Client: A lysine on one of the target's strands lies amid the antibody's loops. The target is a HicA family toxin from a type II toxin-antitoxin system of Phreatobacter sp.

Target: MGRAAKLMAAARSGSSLSFRDFEALLAACGFRLRATSGSHRLWKHEGSGVKLSVQSDGKDAKRYQIRQFLAIVDTHDLTLDER

Starting antibody Fv: VH: EVQLVQSGAEVKKPGASVKVSCKASGYTFTIYAIYWVRQAPGQGLEWIGEIIPGNGYTNFNEKFKSRATLTVDTSTSTAYLELSSLRSEDTAVYYCARQSYFYYWGQGTLVTVSS VL: DIQMTQSPSSLSASVGDRVTITCKASQNVYNDFAWFQQKPGKAPKGLIRSISILLSGVPSRFSGSGSGTDFTLTISSLQPEDFATYYCQQDDFARITFGQGTKVEIK

Computed backbone of the complex, before any changes:
Amino acid sequence: MGRAAKLMAAARSGSSLSFRDFEALLAACGFRLRATSGSHRLWKHEGSGVKLSVQSDGKDAKRYQIRQFLAIVDTHDLTLDER
Amino acid sequence: EVQLVQSGAEVKKPGASVKVSCKASGYTFTIYAIYWVRQAPGQGLEWIGEIIPGNGYTNFNEKFKSRATLTVDTSTSTAYLELSSLRSEDTAVYYCARQSYFYYWGQGTLVTVSS
Amino acid sequence: DIQMTQSPSSLSASVGDRVTITCKASQNVYNDFAWFQQKPGKAPKGLIRSISILLSGVPSRFSGSGSGTDFTLTISSLQPEDFATYYCQQDDFARITFGQGTKVEIK
């Protein structure tokens, strides 16, 4: 199981993710960082056009933002980068 | 099917405020940004701003930033645009749209500002 | 701020004609460029995303092309239902900007 697959499994289990790991997972799912505005980091999934705004909670990703991401993954049947 | 249904037409006096609603259905409301656009009679499209319902992130056209407020109610899947200090030049059809590649739009809400 | 300038502002054409509408940006616009159609009394309708990708249900007579600052919408064989105003749009994540519109009238 590659790194992105481990991160996805952690996200789905409800485990905490570091913010760095969460953004790595976004990138592995085809999101690209497009802008920053204050504390918000604005990502876009190029295949679907969906925008996602994320902010850290200290070093950790916010749980509700992980849930938002998972909802997008499920709605658009997003797949992980093979790498 | 995705639908965005807006509140009805409004007539307002200069200096008042208006609040237009946009009720979404047929999709998971928290996933997609909602953006707001207006069109004055006989004119083109003008972007007002956008909101991402899941976390409340907003972004505005600077022209409207001091007068516009974007909010959502996730329990009713409804987005709101409030525009204050209305002037006659704010007379327009106001649209909500789901910001994604599928570009679903509400039917529009005519706001007329006259004394 | 990015300005989007469409040409022409209006045109008249016959059914079956090839119609070309251009949109010039005041600075480089990457892949976040779209075309919309609006008929009188109706909300706008998306046609093309990402410069050249047709949205679902859009007839194949519509096509988009371009890069950088110059973009083109083409209708290869104009139909009666294509009478509308067409808008280009860019999204640079700081602002969303529309062109001023091109009205297509059927002769």

Consultant: That is K51, with each chain, heavy and light included, numbered sequentially. All structures here are computed, as is every verdict on whether an edit strengthens, weakens or maintains binding.

Client: Take heavy Y32->R + heavy N55->I + light R49->E + light F93->W. Heavy Y32 and N55 hydrogen-bond to target H76 and S53 respectively; light R49 grazes E46, and F93 rests against R34, K44 and K51.

Consultant: This mutant is a far poorer predicted binder. No reliable complex emerges, so the cause stays open.

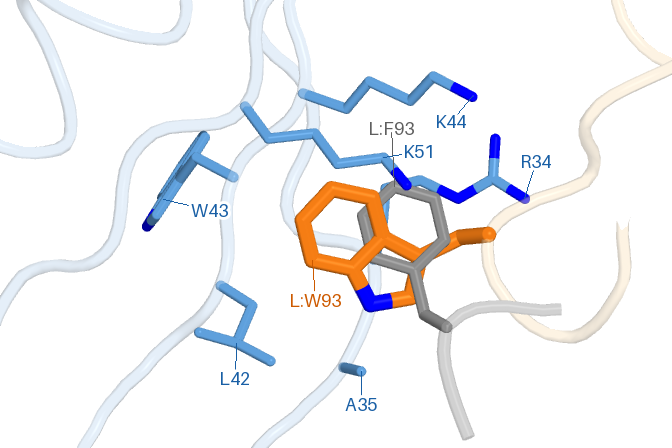
Light F93->W near target R34, K44 and K51, with the old side chain gray, the new one orange and the target blue. The close-ups each come from a single predicted structure, whose polar contacts are dashed; the text goes by what most predictions agree on, which may be fewer bonds.

Client: And heavy I31->L + Y32->N + Q99->D + Y101->F? I31 and Y32 cover the target helix around I72 and H76, Q99 meets K51, and Y101 lies along K44, S48 and G49.

Consultant: Predicted affinity is much lower. The placement is again too uncertain to blame any one edit.

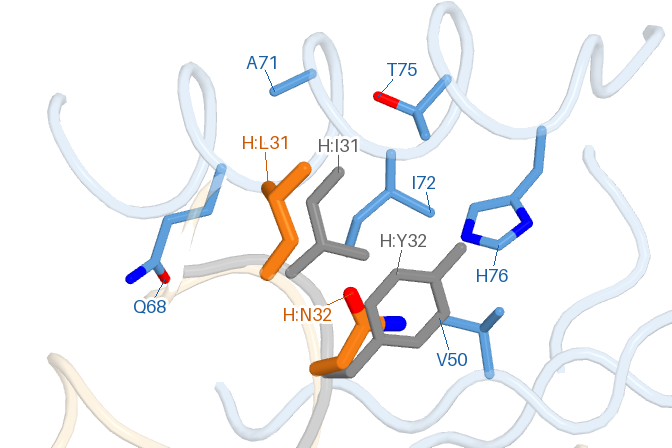
Heavy I31->L + Y32->N beside target V50, I72 and H76.

Client: What about heavy G54->N + Y101->D? G54's backbone bonds to target Q68, and Y101 also bonds to E46's backbone.

Consultant: The pair is expected to hurt. Heavy N54 reaches Y64 and Q68, but D101 touches only S48. Losing the ring's broad coverage may outweigh the gain.

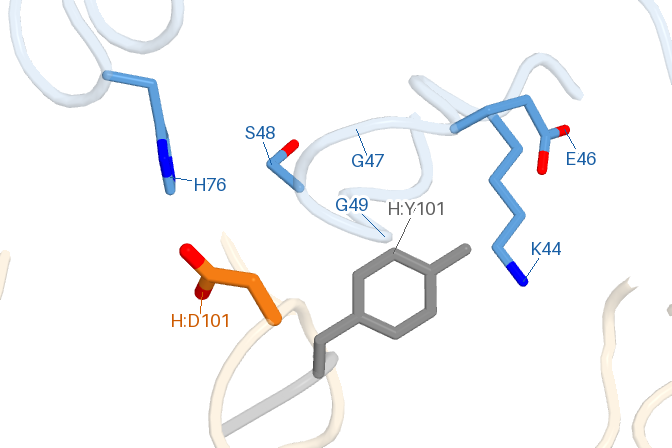
Heavy Y101->D by target K44, E46, S48 and G49.

Client: Consider heavy E50->T + heavy I52->A + heavy N55->F + light F93->Y. Heavy E50 salt-bridges target K51, I52 and light F93 flank that lysine, and heavy N55 holds S53.

Consultant: Predicted binding falls sharply, with no trustworthy pose. Stripping charge and packing from around K51 is one possible cause.

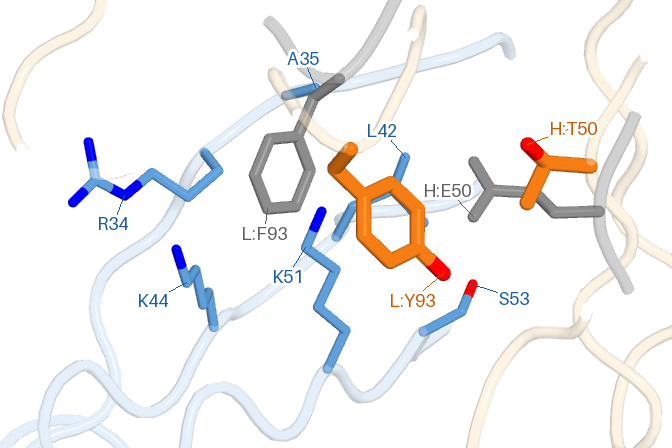
Light F93->Y + heavy E50->T around target K51.

Client: How about heavy I52->F + heavy N55->D + heavy Y57->F + light D92->F? Heavy I52 touches target K51 and S53, N55 meets S53 and Y64, and Y57 covers S37, H40, L42 and S53. Light D92 has no lasting contact.

Consultant: This is a better predicted binder and becomes the baseline. Heavy F52 extends to target L42 and L52, D55 bonds to H40, and F57 keeps most of the tyrosine's contacts. Light F92 leans on R34. Broader burial of the strands probably contributes, though no edit is isolated.

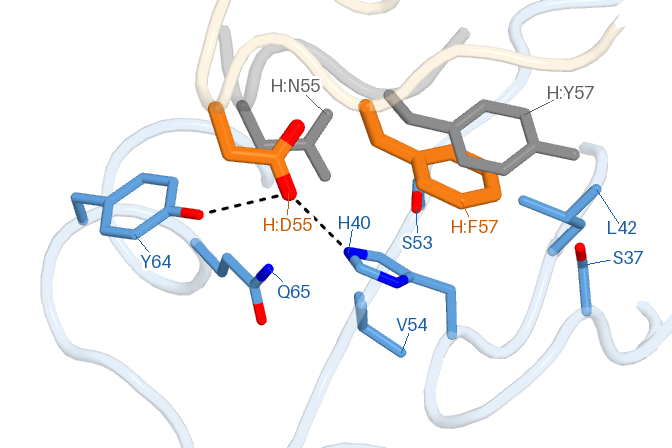
Heavy N55->D + Y57->F near target H40, L42, S53 and Y64.

Client: Next is heavy F52->R + light N31->T. F52 spans target L42 and K51 through S53; light N31 touches nothing steadily.

Consultant: Expect it to hurt badly. Heavy R52 bonds to K51's backbone but leaves L42, and heavy E50 loses its salt bridge. Light T31 just brushes E46. A positive charge beside the lysine seems ill suited.

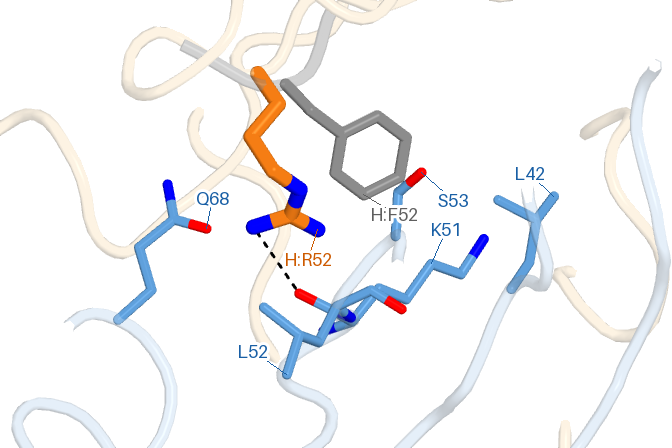
Heavy F52->R beside target L42, K51 and L52.

Client: And heavy D55->Y + light R49->T? D55 contacts target H40 and Y64, while R49 skims E46 and G47.

Consultant: Predicted affinity drops steeply. Heavy Y55 packs against H40, S53 and Y64, and light T49 loses touch. The contacts don't explain so large a fall.

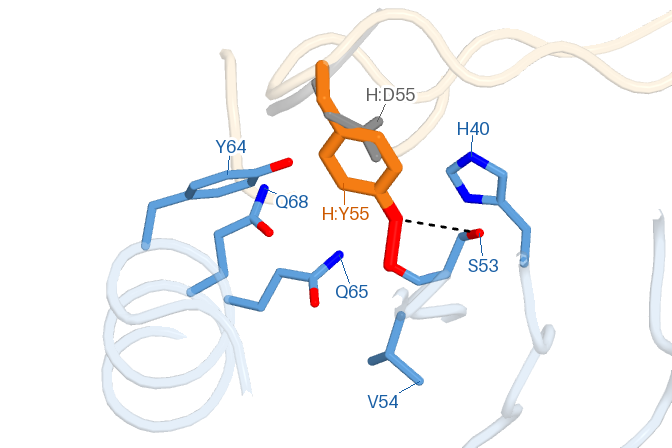
Heavy D55->Y among target H40, S53 and Y64.

Client: What of heavy I31->L + light I96->T? I31 now rests on target A71 and I72; I96 has no steady partner.

Consultant: They are expected to help, and both join the baseline. Heavy L31 adds Q68, heavy Y32 gains I72, and light T96 stays uninvolved. Leucine may fit the helix better, although the threonine could act indirectly.

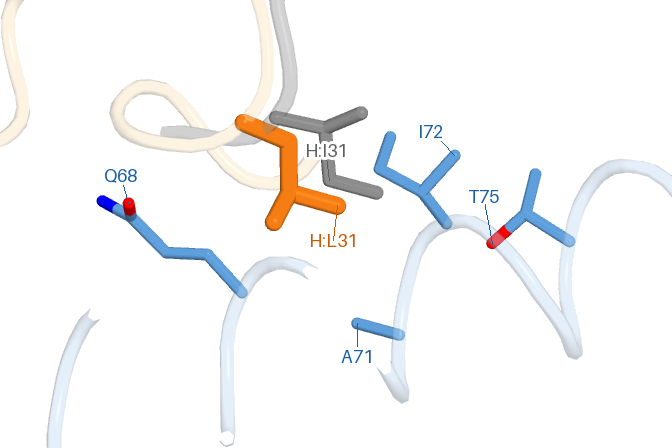
Heavy I31->L against target Q68, A71 and I72.

Client: Then heavy Y32->R + F57->L? Y32 covers target V50, I72 and H76; F57 covers S37, H40, L42 and S53.

Consultant: That gives a much poorer predicted binder. Heavy R32 still bonds to H76 but loses I72, and L57 retains only H40. Thinner packing at either spot could be responsible.

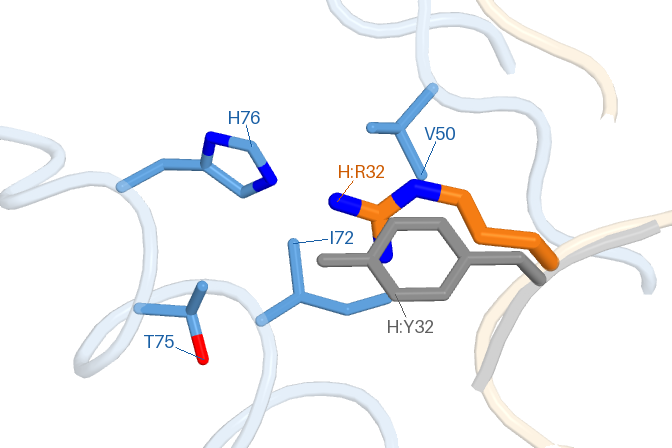
Heavy Y32->R near target V50, I72 and H76.

Client: Take heavy L31->Y + heavy Y35->T + heavy F57->H + light F92->K. Heavy L31 sits on the helix, Y35 bonds to target K51, and F57 covers H40 and its neighbors. Light F92 meets R34.

Consultant: Predicted affinity is about unchanged, so the baseline stays. Heavy T35 and light K92 lose contact, and heavy Y31 gives up I72. Fresh hydrogen bonds may compensate, from Y31's backbone to Q68 and from heavy H57 to S37 and H40.

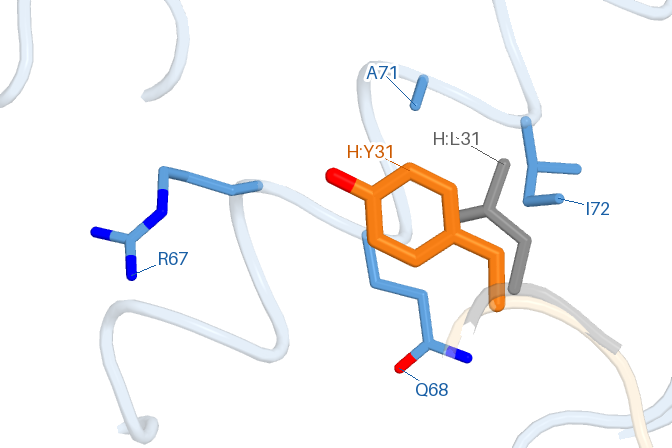
Heavy L31->Y by target Q68, A71 and I72.

Client: How does heavy D55->S + heavy Q99->E + heavy Y101->S + light F93->G fare? Heavy D55 bonds to target H40 and S53, Q99 to the G49 and K51 backbone, and Y101 touches S48. Light F93 grazes R34 and K51.

Consultant: It is a poorer predicted binder. The serines hardly reach the target, the glycine has no contact, and heavy E99 keeps only the bond to K51's backbone. The smaller side chains probably leave gaps.

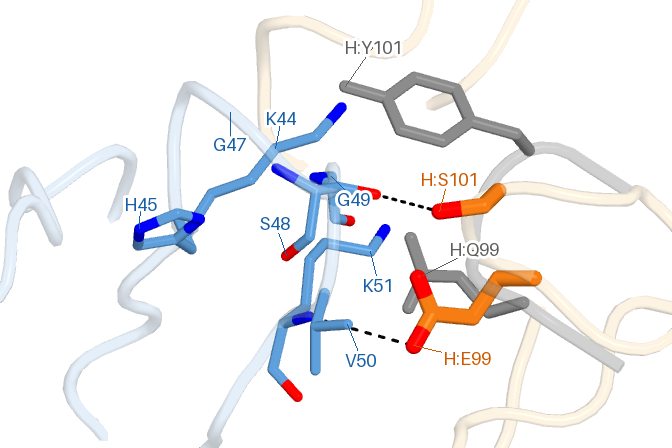
Heavy Q99->E + Y101->S near target S48, G49 and K51.

Client: And heavy L31->N + heavy D55->S + heavy S100->I + light D32->V? Heavy L31 and D55 hold the helix and the H40 and S53 pair, S100 brushes V50 and H76, and light D32 salt-bridges target R34 and K44.

Consultant: Predicted affinity is far lower. Heavy I100 packs against V50 and H76, but N31 keeps only Q68 and S55 only S53. Light V32 shifts to E46 and G49. Lost charge pairing and helix coverage are plausible causes.

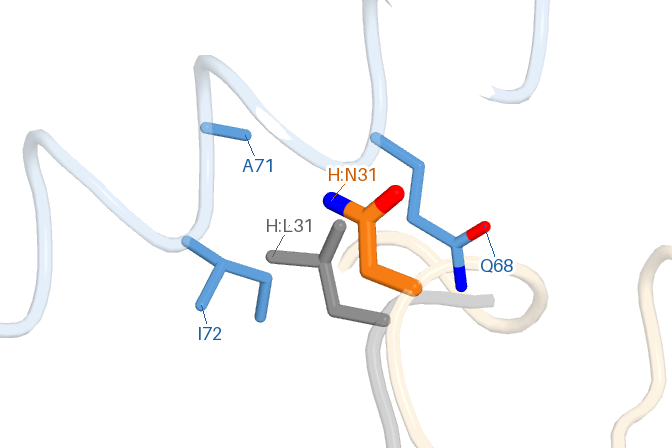
Heavy L31->N beside target Q68, A71 and I72.

Client: What about heavy Y35->D + F57->S, replacing the bond to target K51 and the ring over H40 and L42?

Consultant: The predicted effect is roughly neutral, and neither is kept. Heavy D35 has no steady partner, while S57 touches H40 and bonds to S53. Both rings look dispensable, which casts suspicion on heavy Y32->R in its earlier pairing with F57->L.

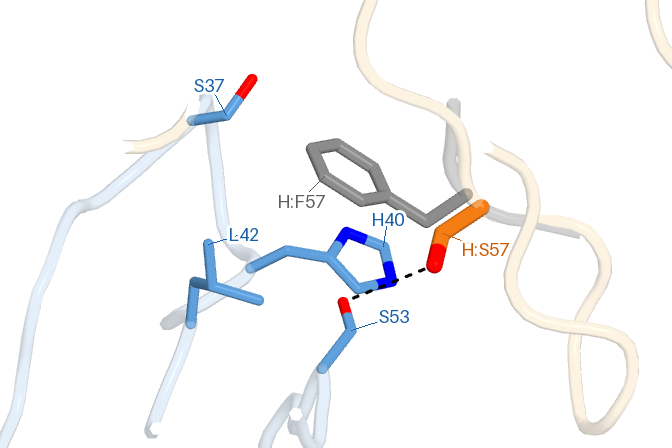
Heavy F57->S near target S37, H40, L42 and S53.

Client: Consider heavy F102->P + light D32->E. F102 has no lasting contact, and D32 pairs with target R34 and K44.

Consultant: Predicted affinity is higher, and both enter the baseline. Light E32 keeps the salt bridges and adds packing against R34, while light S50 gains a bond to E46. Glutamate's reach may suit this spot, though heavy P102, still off the target, might reshape its loop.

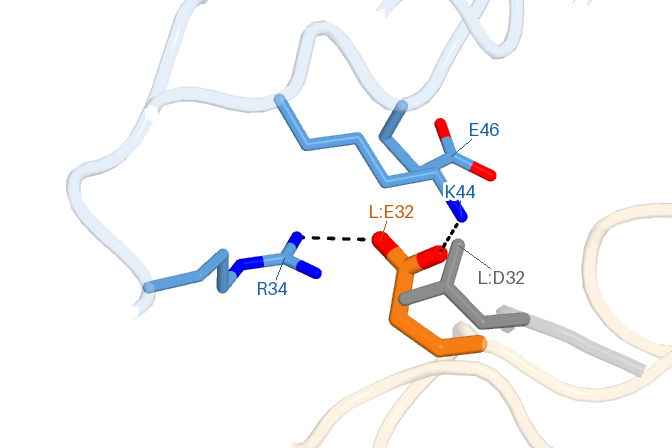
Light D32->E by target R34, K44 and E46.

Client: And light R49->K + D91->E? R49 now salt-bridges target E46 and bonds to G47's backbone; D91 pairs with K44 and K51.

Consultant: They are expected neither to help nor to hurt much, so the baseline stands. Light K49 keeps G47 but loses E46, and E91 keeps K44 but loses K51. Preserving the charges may cushion those losses.

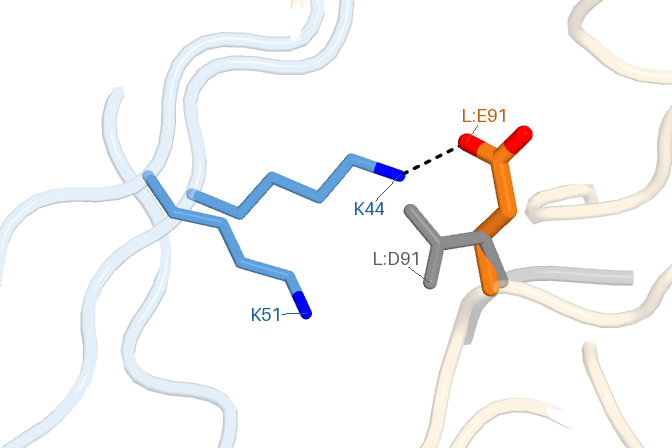
Light D91->E near target K44 and K51.

Client: Which design comes out best?

Consultant: The one with heavy I31->L + I52->F + N55->D + Y57->F + F102->P and light D32->E + D92->F + I96->T. It is a far better predicted binder than the start, with a confidently modelled interface.

Final design: VH: EVQLVQSGAEVKKPGASVKVSCKASGYTFTLYAIYWVRQAPGQGLEWIGEIFPGDGFTNFNEKFKSRATLTVDTSTSTAYLELSSLRSEDTAVYYCARQSYPYYWGQGTLVTVSS VL: DIQMTQSPSSLSASVGDRVTITCKASQNVYNEFAWFQQKPGKAPKGLIRSISILLSGVPSRFSGSGSGTDFTLTISSLQPEDFATYYCQQDFFARTTFGQGTKVEIK

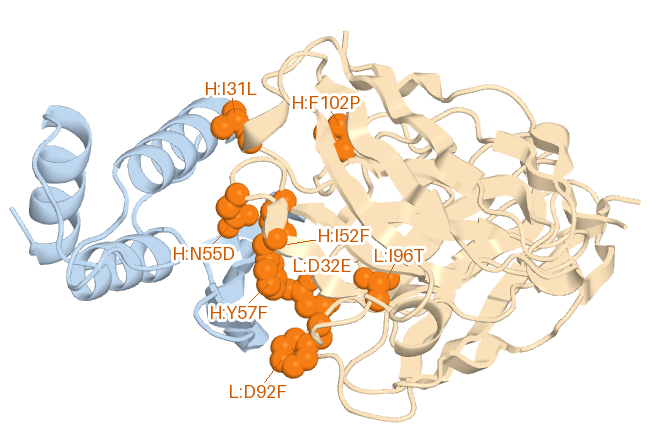
The whole final complex, with the target pale blue, the binder pale orange and the changed side chains as orange spheres.

Client: So what does this target want?

Consultant: The predictions favor acids facing its basic residues: heavy E50 at K51, light D91 at K44 and K51, and light E32 at R34 and K44. They favor hydrophobic or aromatic cover, with heavy F52 over the strands, heavy L31 and Y32 on the helix, and heavy Y101 along G47 to G49. Heavy D55 and Q99 supply hydrogen bonds, and light R49 offers a positive charge to E46. Heavy 35 and 57 appear tolerant.

They argue against arginine at heavy 32 or 52, shrinking heavy Y101, and removing the acid at light 32. Each of those edits comes with others, so these cautions remain inferences.